# A minibinder on the strand, helix and tail of single-stranded DNA-binding protein

The surface covered by this binder ran from an exposed target strand, across the face of a helix, to a neighboring hairpin, and it also took in the aromatic tip of the acidic C-terminal tail. The target was single-stranded DNA-binding protein, which coats and protects unpaired DNA.

Target sequence: MSVNKVILVGNVGKDPDIKYFDNGSAVANFTLATTERGYTAANGTQIPDRTEWHNIVCWRGLAKVAEQFVRKGTQVYIEGKIRSRTYDDANGVKRYVNEIYADNLELLGSRRREGEGESSYTSANESYKQPSNTSTYNSTPNVSEEDDLPF

The starting design was a 92-residue minibinder: GPRRLRVRANLEVILDGDGYRPVFRDVDYEVDDDDGDGELPDVRFELQRRRKSKDSAEFTLRARVRHGDDELEREARETLRRKDGRVYLRIQ

Predicted complex (target, then binder):
Amino acid sequence: MSVNKVILVGNVGKDPDIKYFDNGSAVANFTLATTERGYTAANGTQIPDRTEWHNIVCWRGLAKVAEQFVRKGTQVYIEGKIRSRTYDDANGVKRYVNEIYADNLELLGSRRREGEGESSYTSANESYKQPSNTSTYNSTPNVSEEDDLPF
Amino acid sequence: GPRRLRVRANLEVILDGDGYRPVFRDVDYEVDDDDGDGELPDVRFELQRRRKSKDSAEFTLRARVRHGDDELEREARETLRRKDGRVYLRIQ
Repeated sequence: MSVNKVILVGNVGKDPDIKYFDNGSAVANFTLATTERGYTAANGTQIPDRTEWHNIVCWRGLAKVAEQFVRKGTQVYIEGKIRSRTYDDANGVKRYVNEIYADNLELLGSRRREGEGESSYTSANESYKQPSNTSTYNSTPNVSEEDDLPF
Repeated sequence: GPRRLRVRANLEVILDGDGYRPVFRDVDYEVDDDDGDGELPDVRFELQRRRKSKDSAEFTLRARVRHGDDELEREARETLRRKDGRVYLRIQ
């Protein structure tokens, strides 16, 4: 018995690249950044933040979900497994790459404020924006809705 | 001709403060190859939220698969209550 399990929470580095195959299958590829916070060491040395980049691969149904809901900057939770592969680059040099094949995908970023509408997870250009918005609490629900929920 | 399209989705919607987080657990689709046409399938998912009360919201998950002249649409609808914290939507 063995275990091959990866759990990541991070921010997407680019909009997913989607490839389609003749049999109707799809694959999505995107990068995910995880950041380890910097600190000041006991001797006064400043240790900077450290970012690790991961290659995420989503197949079939998850590929379509990624295409529709994942954009540069989206914060996601990923469960998956590591797969290593090789390829020959343009110069014929063998290269090794680690990929994370996603089994589960959770959208963590940008909570939708209800004053903006309810279709936030369609495949439209409503990509999640995770940059620096500090005034999110002044959003109000859409008053034309019948709901009076805080969410 | 028999139906050539299938779609399956298991979605968990989890309450998170004033918002929600969709978690796609088991998502797949099937289309028959239409050799020679080169036509790619069009697969779309849409999640919509409608408030029902101060303590509940209704979620609708729609899935559409289109390939050539064939189209399949499916819908799942469930209510998330604040006390429960999450709800599952299943399309099959």

All structures and outcomes here were predicted by a model, so experiments might tell a different story.

At the start, the binder's second strand paired with the backbone of target L105 and L107. Its third strand lay against target R60, its fourth met the helix at target K64, V65 and Q68, and several side chains gathered around target F151, the last residue of the tail. Each design was made from the incumbent, meaning the best design so far, and compared with it.

## The third strand at target R60

The first design, D28E, ranked lower than the starting binder. Binder D28, on the third strand, had rested against target R60 and formed a salt bridge with it. Glutamate kept the negative charge and added one methylene, yet the model could not place this variant reliably. Charge alone was apparently insufficient, and the shorter reach of aspartate may have suited the distance to the arginine.

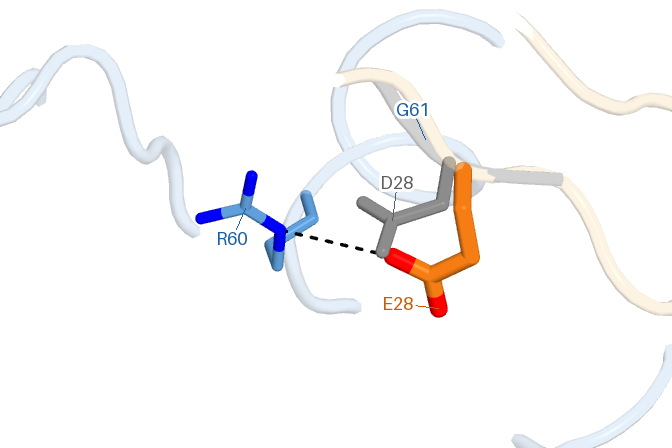
D28E beside target R60 and G61, with the old side chain in gray, the new one in orange and target residues in blue. The close-ups each come from a single predicted structure, whose polar contacts are dashed; the text goes by what most predictions agree on, which may be fewer bonds.

With D28H, predicted affinity fell sharply. Histidine put a bulkier, mostly neutral ring where a carboxylate had faced target R60, and no dependable arrangement of the complex emerged. Loss of the charge pair was a likely contributor, perhaps along with a poor fit for the ring.

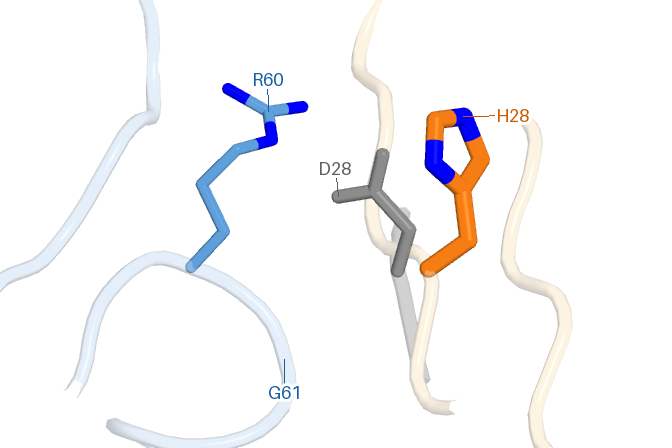
D28H near target R60 and G61, with the variant laid onto the earlier design's pose.

D28G was also far inferior by the score. Glycine had no side chain to pair with or lean on target R60, and it could have loosened the strand as well. The binder's position was again uncertain. Taken together, these substitutions suggested that both the charge and the compact shape of aspartate mattered.

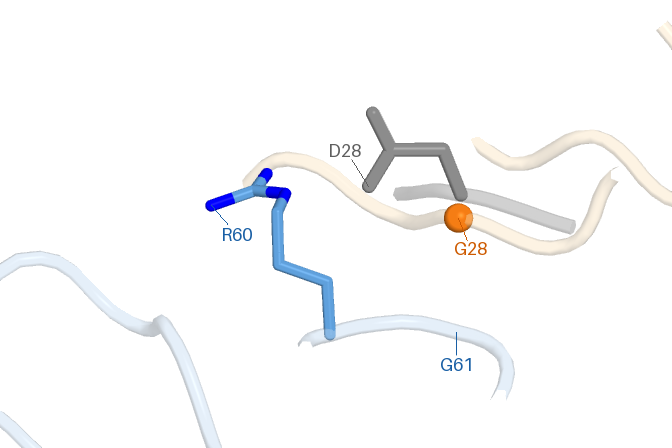
D28G superimposed on the earlier design's pose, with target R60 and G61.

## Around the tail, helix and hairpin

The calculation strongly disfavored G17W. Binder G17 sat in the loop between the first two strands and had no lasting contact with the target, so lost contacts could not explain why the variant lacked a reliable pose. Glycine can adopt backbone angles that strain other residues, and a large indole may have distorted this turn or crowded its surroundings.

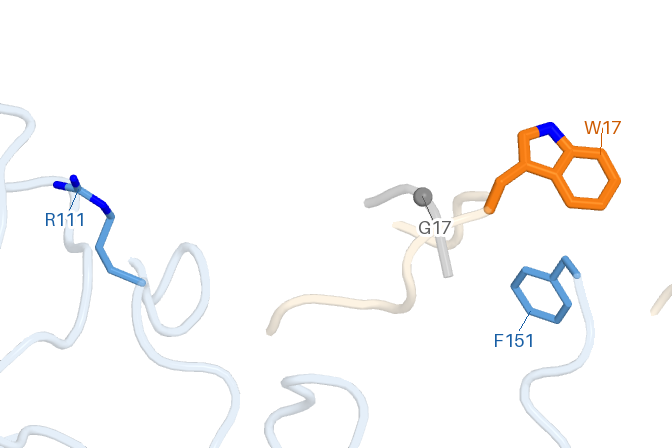
G17W with target R111 and F151.

V43Q greatly reduced predicted binding. On the fourth strand, binder V43 had lain against K64 of the target helix, whereas the glutamine variant could not be positioned with confidence. Lysine has a long hydrocarbon stem beneath its charge, which makes a good partner for valine. A longer, polar amide probably suited that stem less well, and it also gave up valine's strong preference for strands.

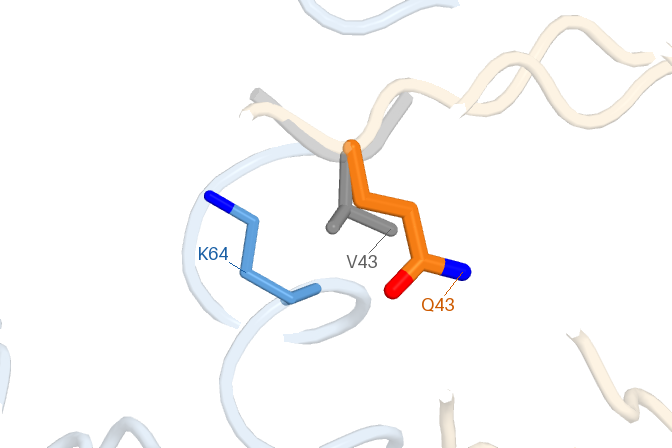
V43Q next to target K64, with the variant placed on the earlier design's pose.

Y29M ranked far below the incumbent. Binder Y29, on the third strand, had hydrogen-bonded to the backbone of target G24 and A26 and pressed against target R60 and G61, while its own backbone bonded to R60. The methionine variant gave no trustworthy complex. Lacking both the flat ring and the hydroxyl, it presumably could not tie the hairpin to the start of the helix as tyrosine had.

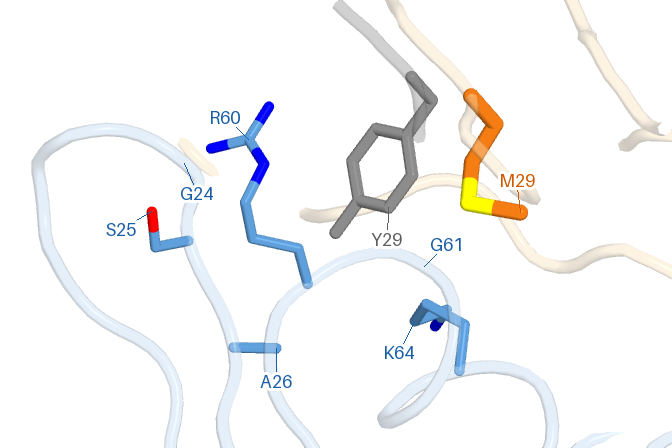
Y29M among target G24, S25, A26, R60, G61 and K64.

S56I improved predicted binding, and this design became the incumbent. Binder S56, on the fifth strand, had only grazed target F151. Isoleucine made no persistent target contact, although the binder shifted on the target, so direct contacts did not account for the gain. One possibility was that a beta-branched residue steadied the strand and helped the interface indirectly.

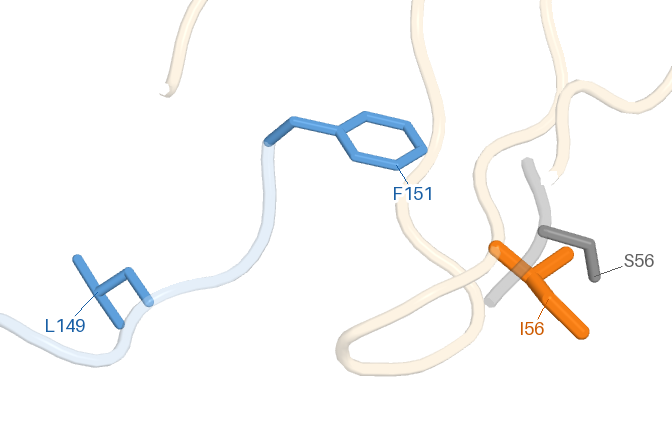
S56I with target L149 and F151.

## The loop between the third and fourth strands

Adding G38P to the S56I incumbent left predicted binding essentially unchanged, and the edit was not kept. Neither glycine nor proline at this binder loop position held on to the target, though the pose moved. The loop seemed to tolerate a stiffer backbone here without profiting from it.

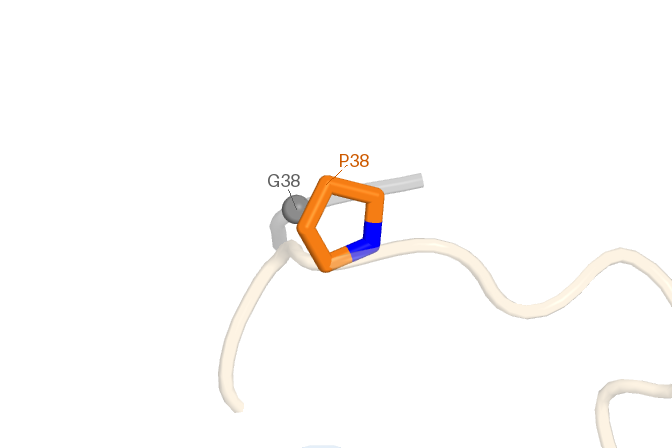
G38P with the old binder laid onto the new pose and no target residue close enough to draw.

Predicted affinity dropped steeply with L40E. Two residues farther along the same loop, binder L40 had packed against target Y20, and with glutamate there the model found no convincing placement. An aromatic ring offers leucine a nonpolar surface but does little to repay a carboxylate for shedding water, which probably made this a costly site for a charge.

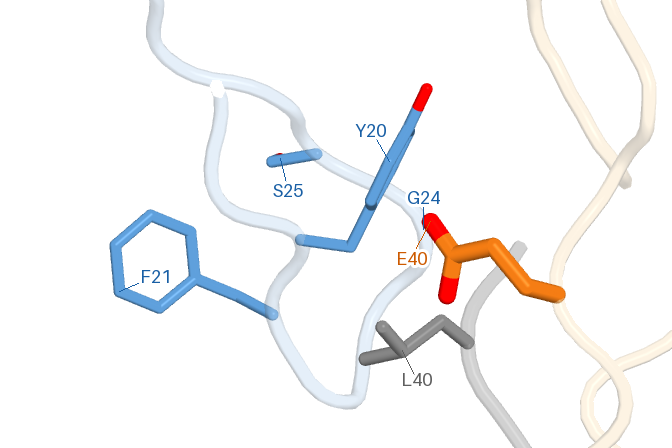
L40E beside target Y20, F21, G24 and S25.

## Back at target R60

D28E, now made in the S56I background, ranked far lower than the incumbent. Binder D28 had retained its packing and salt bridge with target R60, and lengthening it once more left the complex ill defined. The preference for aspartate had therefore survived the shift in pose that came with S56I.

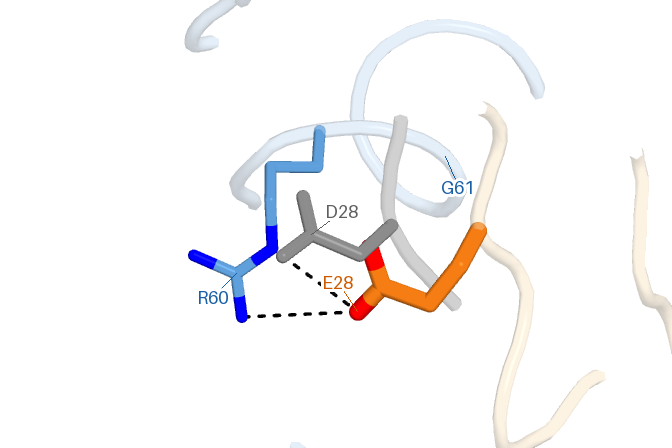
D28E with target R60 and G61.

## The strand pairing at target L107

The calculation favored P22L, which joined S56I in the incumbent. On the binder's second strand, proline and leucine both lay against target L107 and shared a backbone hydrogen bond with it. The differences appeared elsewhere as the pose shifted. Binder Y20 and R49 gained hydrogen bonds to the backbone of target P150, and binder L80 came against target F151, while binder F45 lost its contact with target V65.

Proline restricts the backbone and lacks an amide hydrogen, so it fits awkwardly in many strands. Leucine may have allowed a more regular strand, which in turn could have positioned the binder better against the tail.

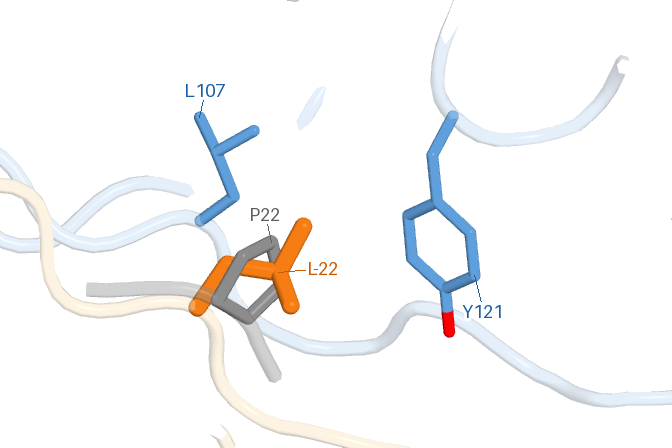
P22L with target L107 and Y121, the old binder superimposed on the new pose.

## The fourth strand and the target's tail

E46A reduced predicted binding relative to the P22L/S56I incumbent. Binder E46, on the fourth strand, had made only glancing contact with target F69 and T122, and alanine made none that lasted. Such faint contacts explained little. The negative charge or polarity of glutamate may instead have supported the binder's own arginine-rich sheet.

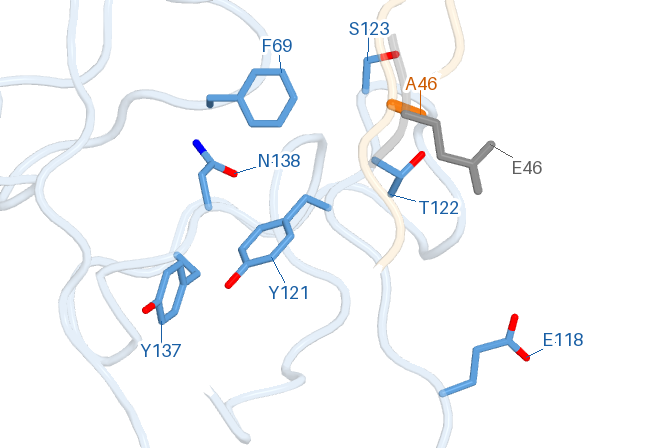
E46A with target F69, E118, Y121, T122, S123, Y137 and N138.

E46D ranked about level with the incumbent, so glutamate stayed. Aspartate also gave up the light contacts with target F69 and T122, while the pose shifted and binder Y20 gained a hydrogen bond to the backbone of target F151. Since both replacements lost those contacts and only alanine ranked lower, the carboxylate itself seemed the useful feature. Its reach appeared to matter less here than at binder position 28.

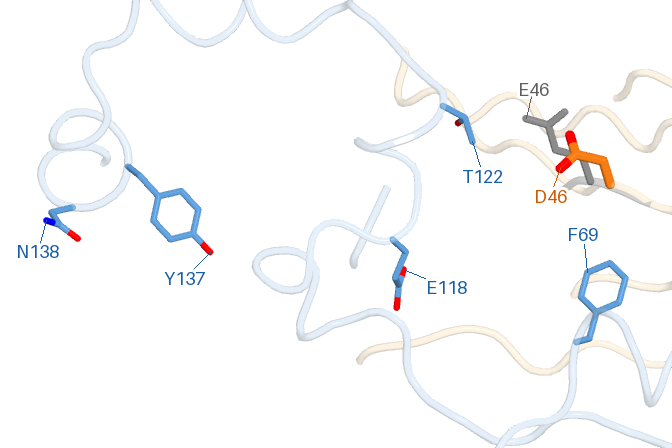
E46D with target F69, E118, T122, Y137 and N138.

D18L made no clear difference to predicted affinity and was not carried forward. In the loop after the binder's first strand, D18 had brushed target R111, R112, D148 and P150, and leucine merely skimmed R111 and P150. As the pose moved, binder L15 gained packing against target L149, but binder R49 lost its hydrogen bond to target P150. These changes may have offset each other.

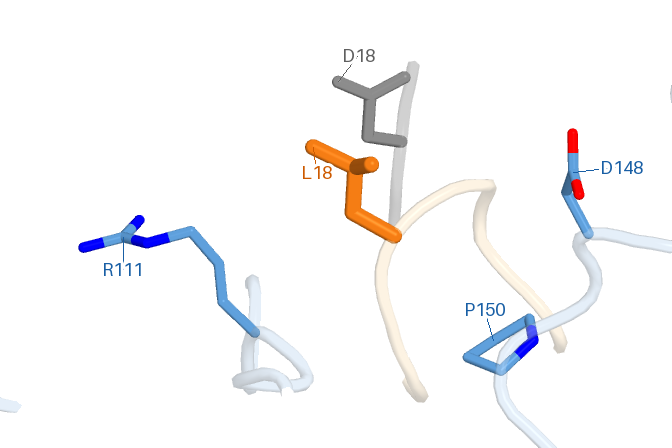
D18L near target R111, D148 and P150.

R49N was markedly inferior by the score. In the incumbent, binder R49 had reached from the fourth strand to hydrogen-bond with the backbone of target P150, and the asparagine variant had no well-defined position. D18L had lost that same bond at no evident cost, so the bond alone was an unlikely explanation for so large a drop. Arginine's length and positive charge probably suited the acidic tail more broadly, and asparagine offered neither.

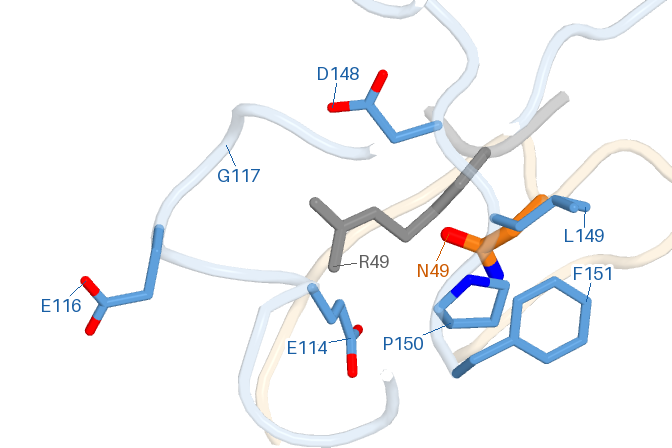
R49N with target E114, E116, G117, D148, L149, P150 and F151.

## Beside target E106 and F151

Predicted affinity rose with V23A, making P22L/V23A/S56I the incumbent. On the binder's second strand, valine had rested against target E106, and alanine still did. The pose shifted and binder Y20 lost its hydrogen bond to the backbone of target P150, so no added contact explained the improvement. A smaller side chain may have let the paired strands settle more comfortably around the target glutamate.

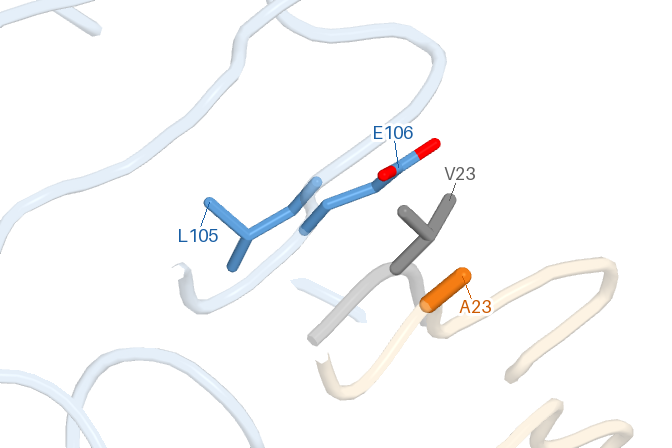
V23A beside target L105 and E106.

With L80M, predicted binding was about the same, and the incumbent stood. Binder L80, on the sixth strand, no longer had a consistent target contact by this stage. The longer, more flexible methionine reached target F151, and in the shifted pose binder Y20 regained its hydrogen bond to the backbone of target P150. Methionine generally sits well against aromatic rings, but these added contacts brought no clear advantage.

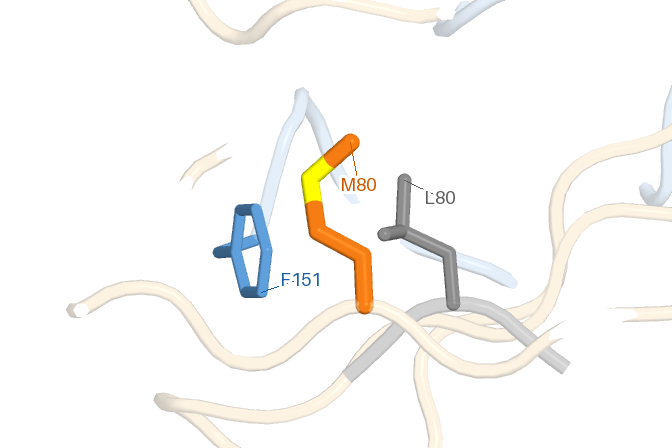
L80M with target F151.

## The interface as a whole

The best design was P22L/V23A/S56I, which ranked far higher than the start and had a confidently predicted interface.

Final sequence: GPRRLRVRANLEVILDGDGYRLAFRDVDYEVDDDDGDGELPDVRFELQRRRKSKDIAEFTLRARVRHGDDELEREARETLRRKDGRVYLRIQ

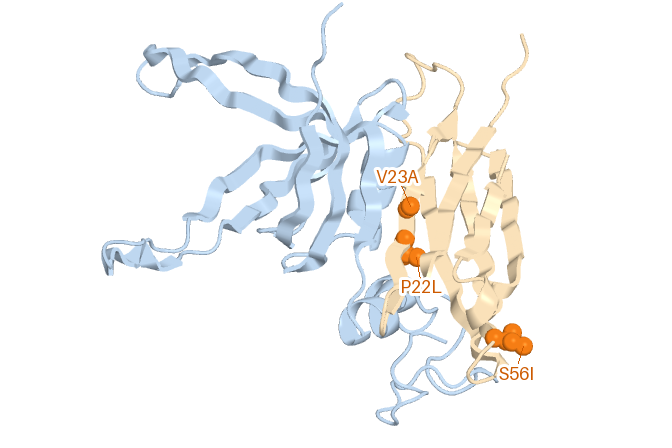
The whole final complex, with the target in pale blue, the binder in pale orange and the side chains changed by P22L/V23A/S56I as orange spheres.

The predictions favored a binder whose second strand paired with target L107 and L105 through the backbones of binder L22 and F24. Leucine was preferred to proline at position 22 and alanine to valine at 23, while binder R21 and R25 formed salt bridges with target E106. Nonpolar binder residues F24, V27, V43, F45 and L47 covered the helix around target G61, K64, V65 and F69, although only V43 among them was tested.

Beside the helix, the calculation favored a short acidic side chain at binder 28 for target R60, tyrosine at 29 to reach the hairpin backbone, and a nonpolar residue at 40 for target Y20. At the tail, binder L15 and R51 lay against target F151, and R51 also paired with target D147. Binder G17, an acid at 46, R49 and I56 were preferred too, despite having no firm target contact in the final model.

The changes to avoid, according to the predictions, were lengthening or removing the acid at binder 28, giving up the tyrosine at 29, placing polar groups at 40 or 43, putting a bulky residue at 17, and removing the charge at 46 or 49. The favored edits all lay in binder strands and left those features intact.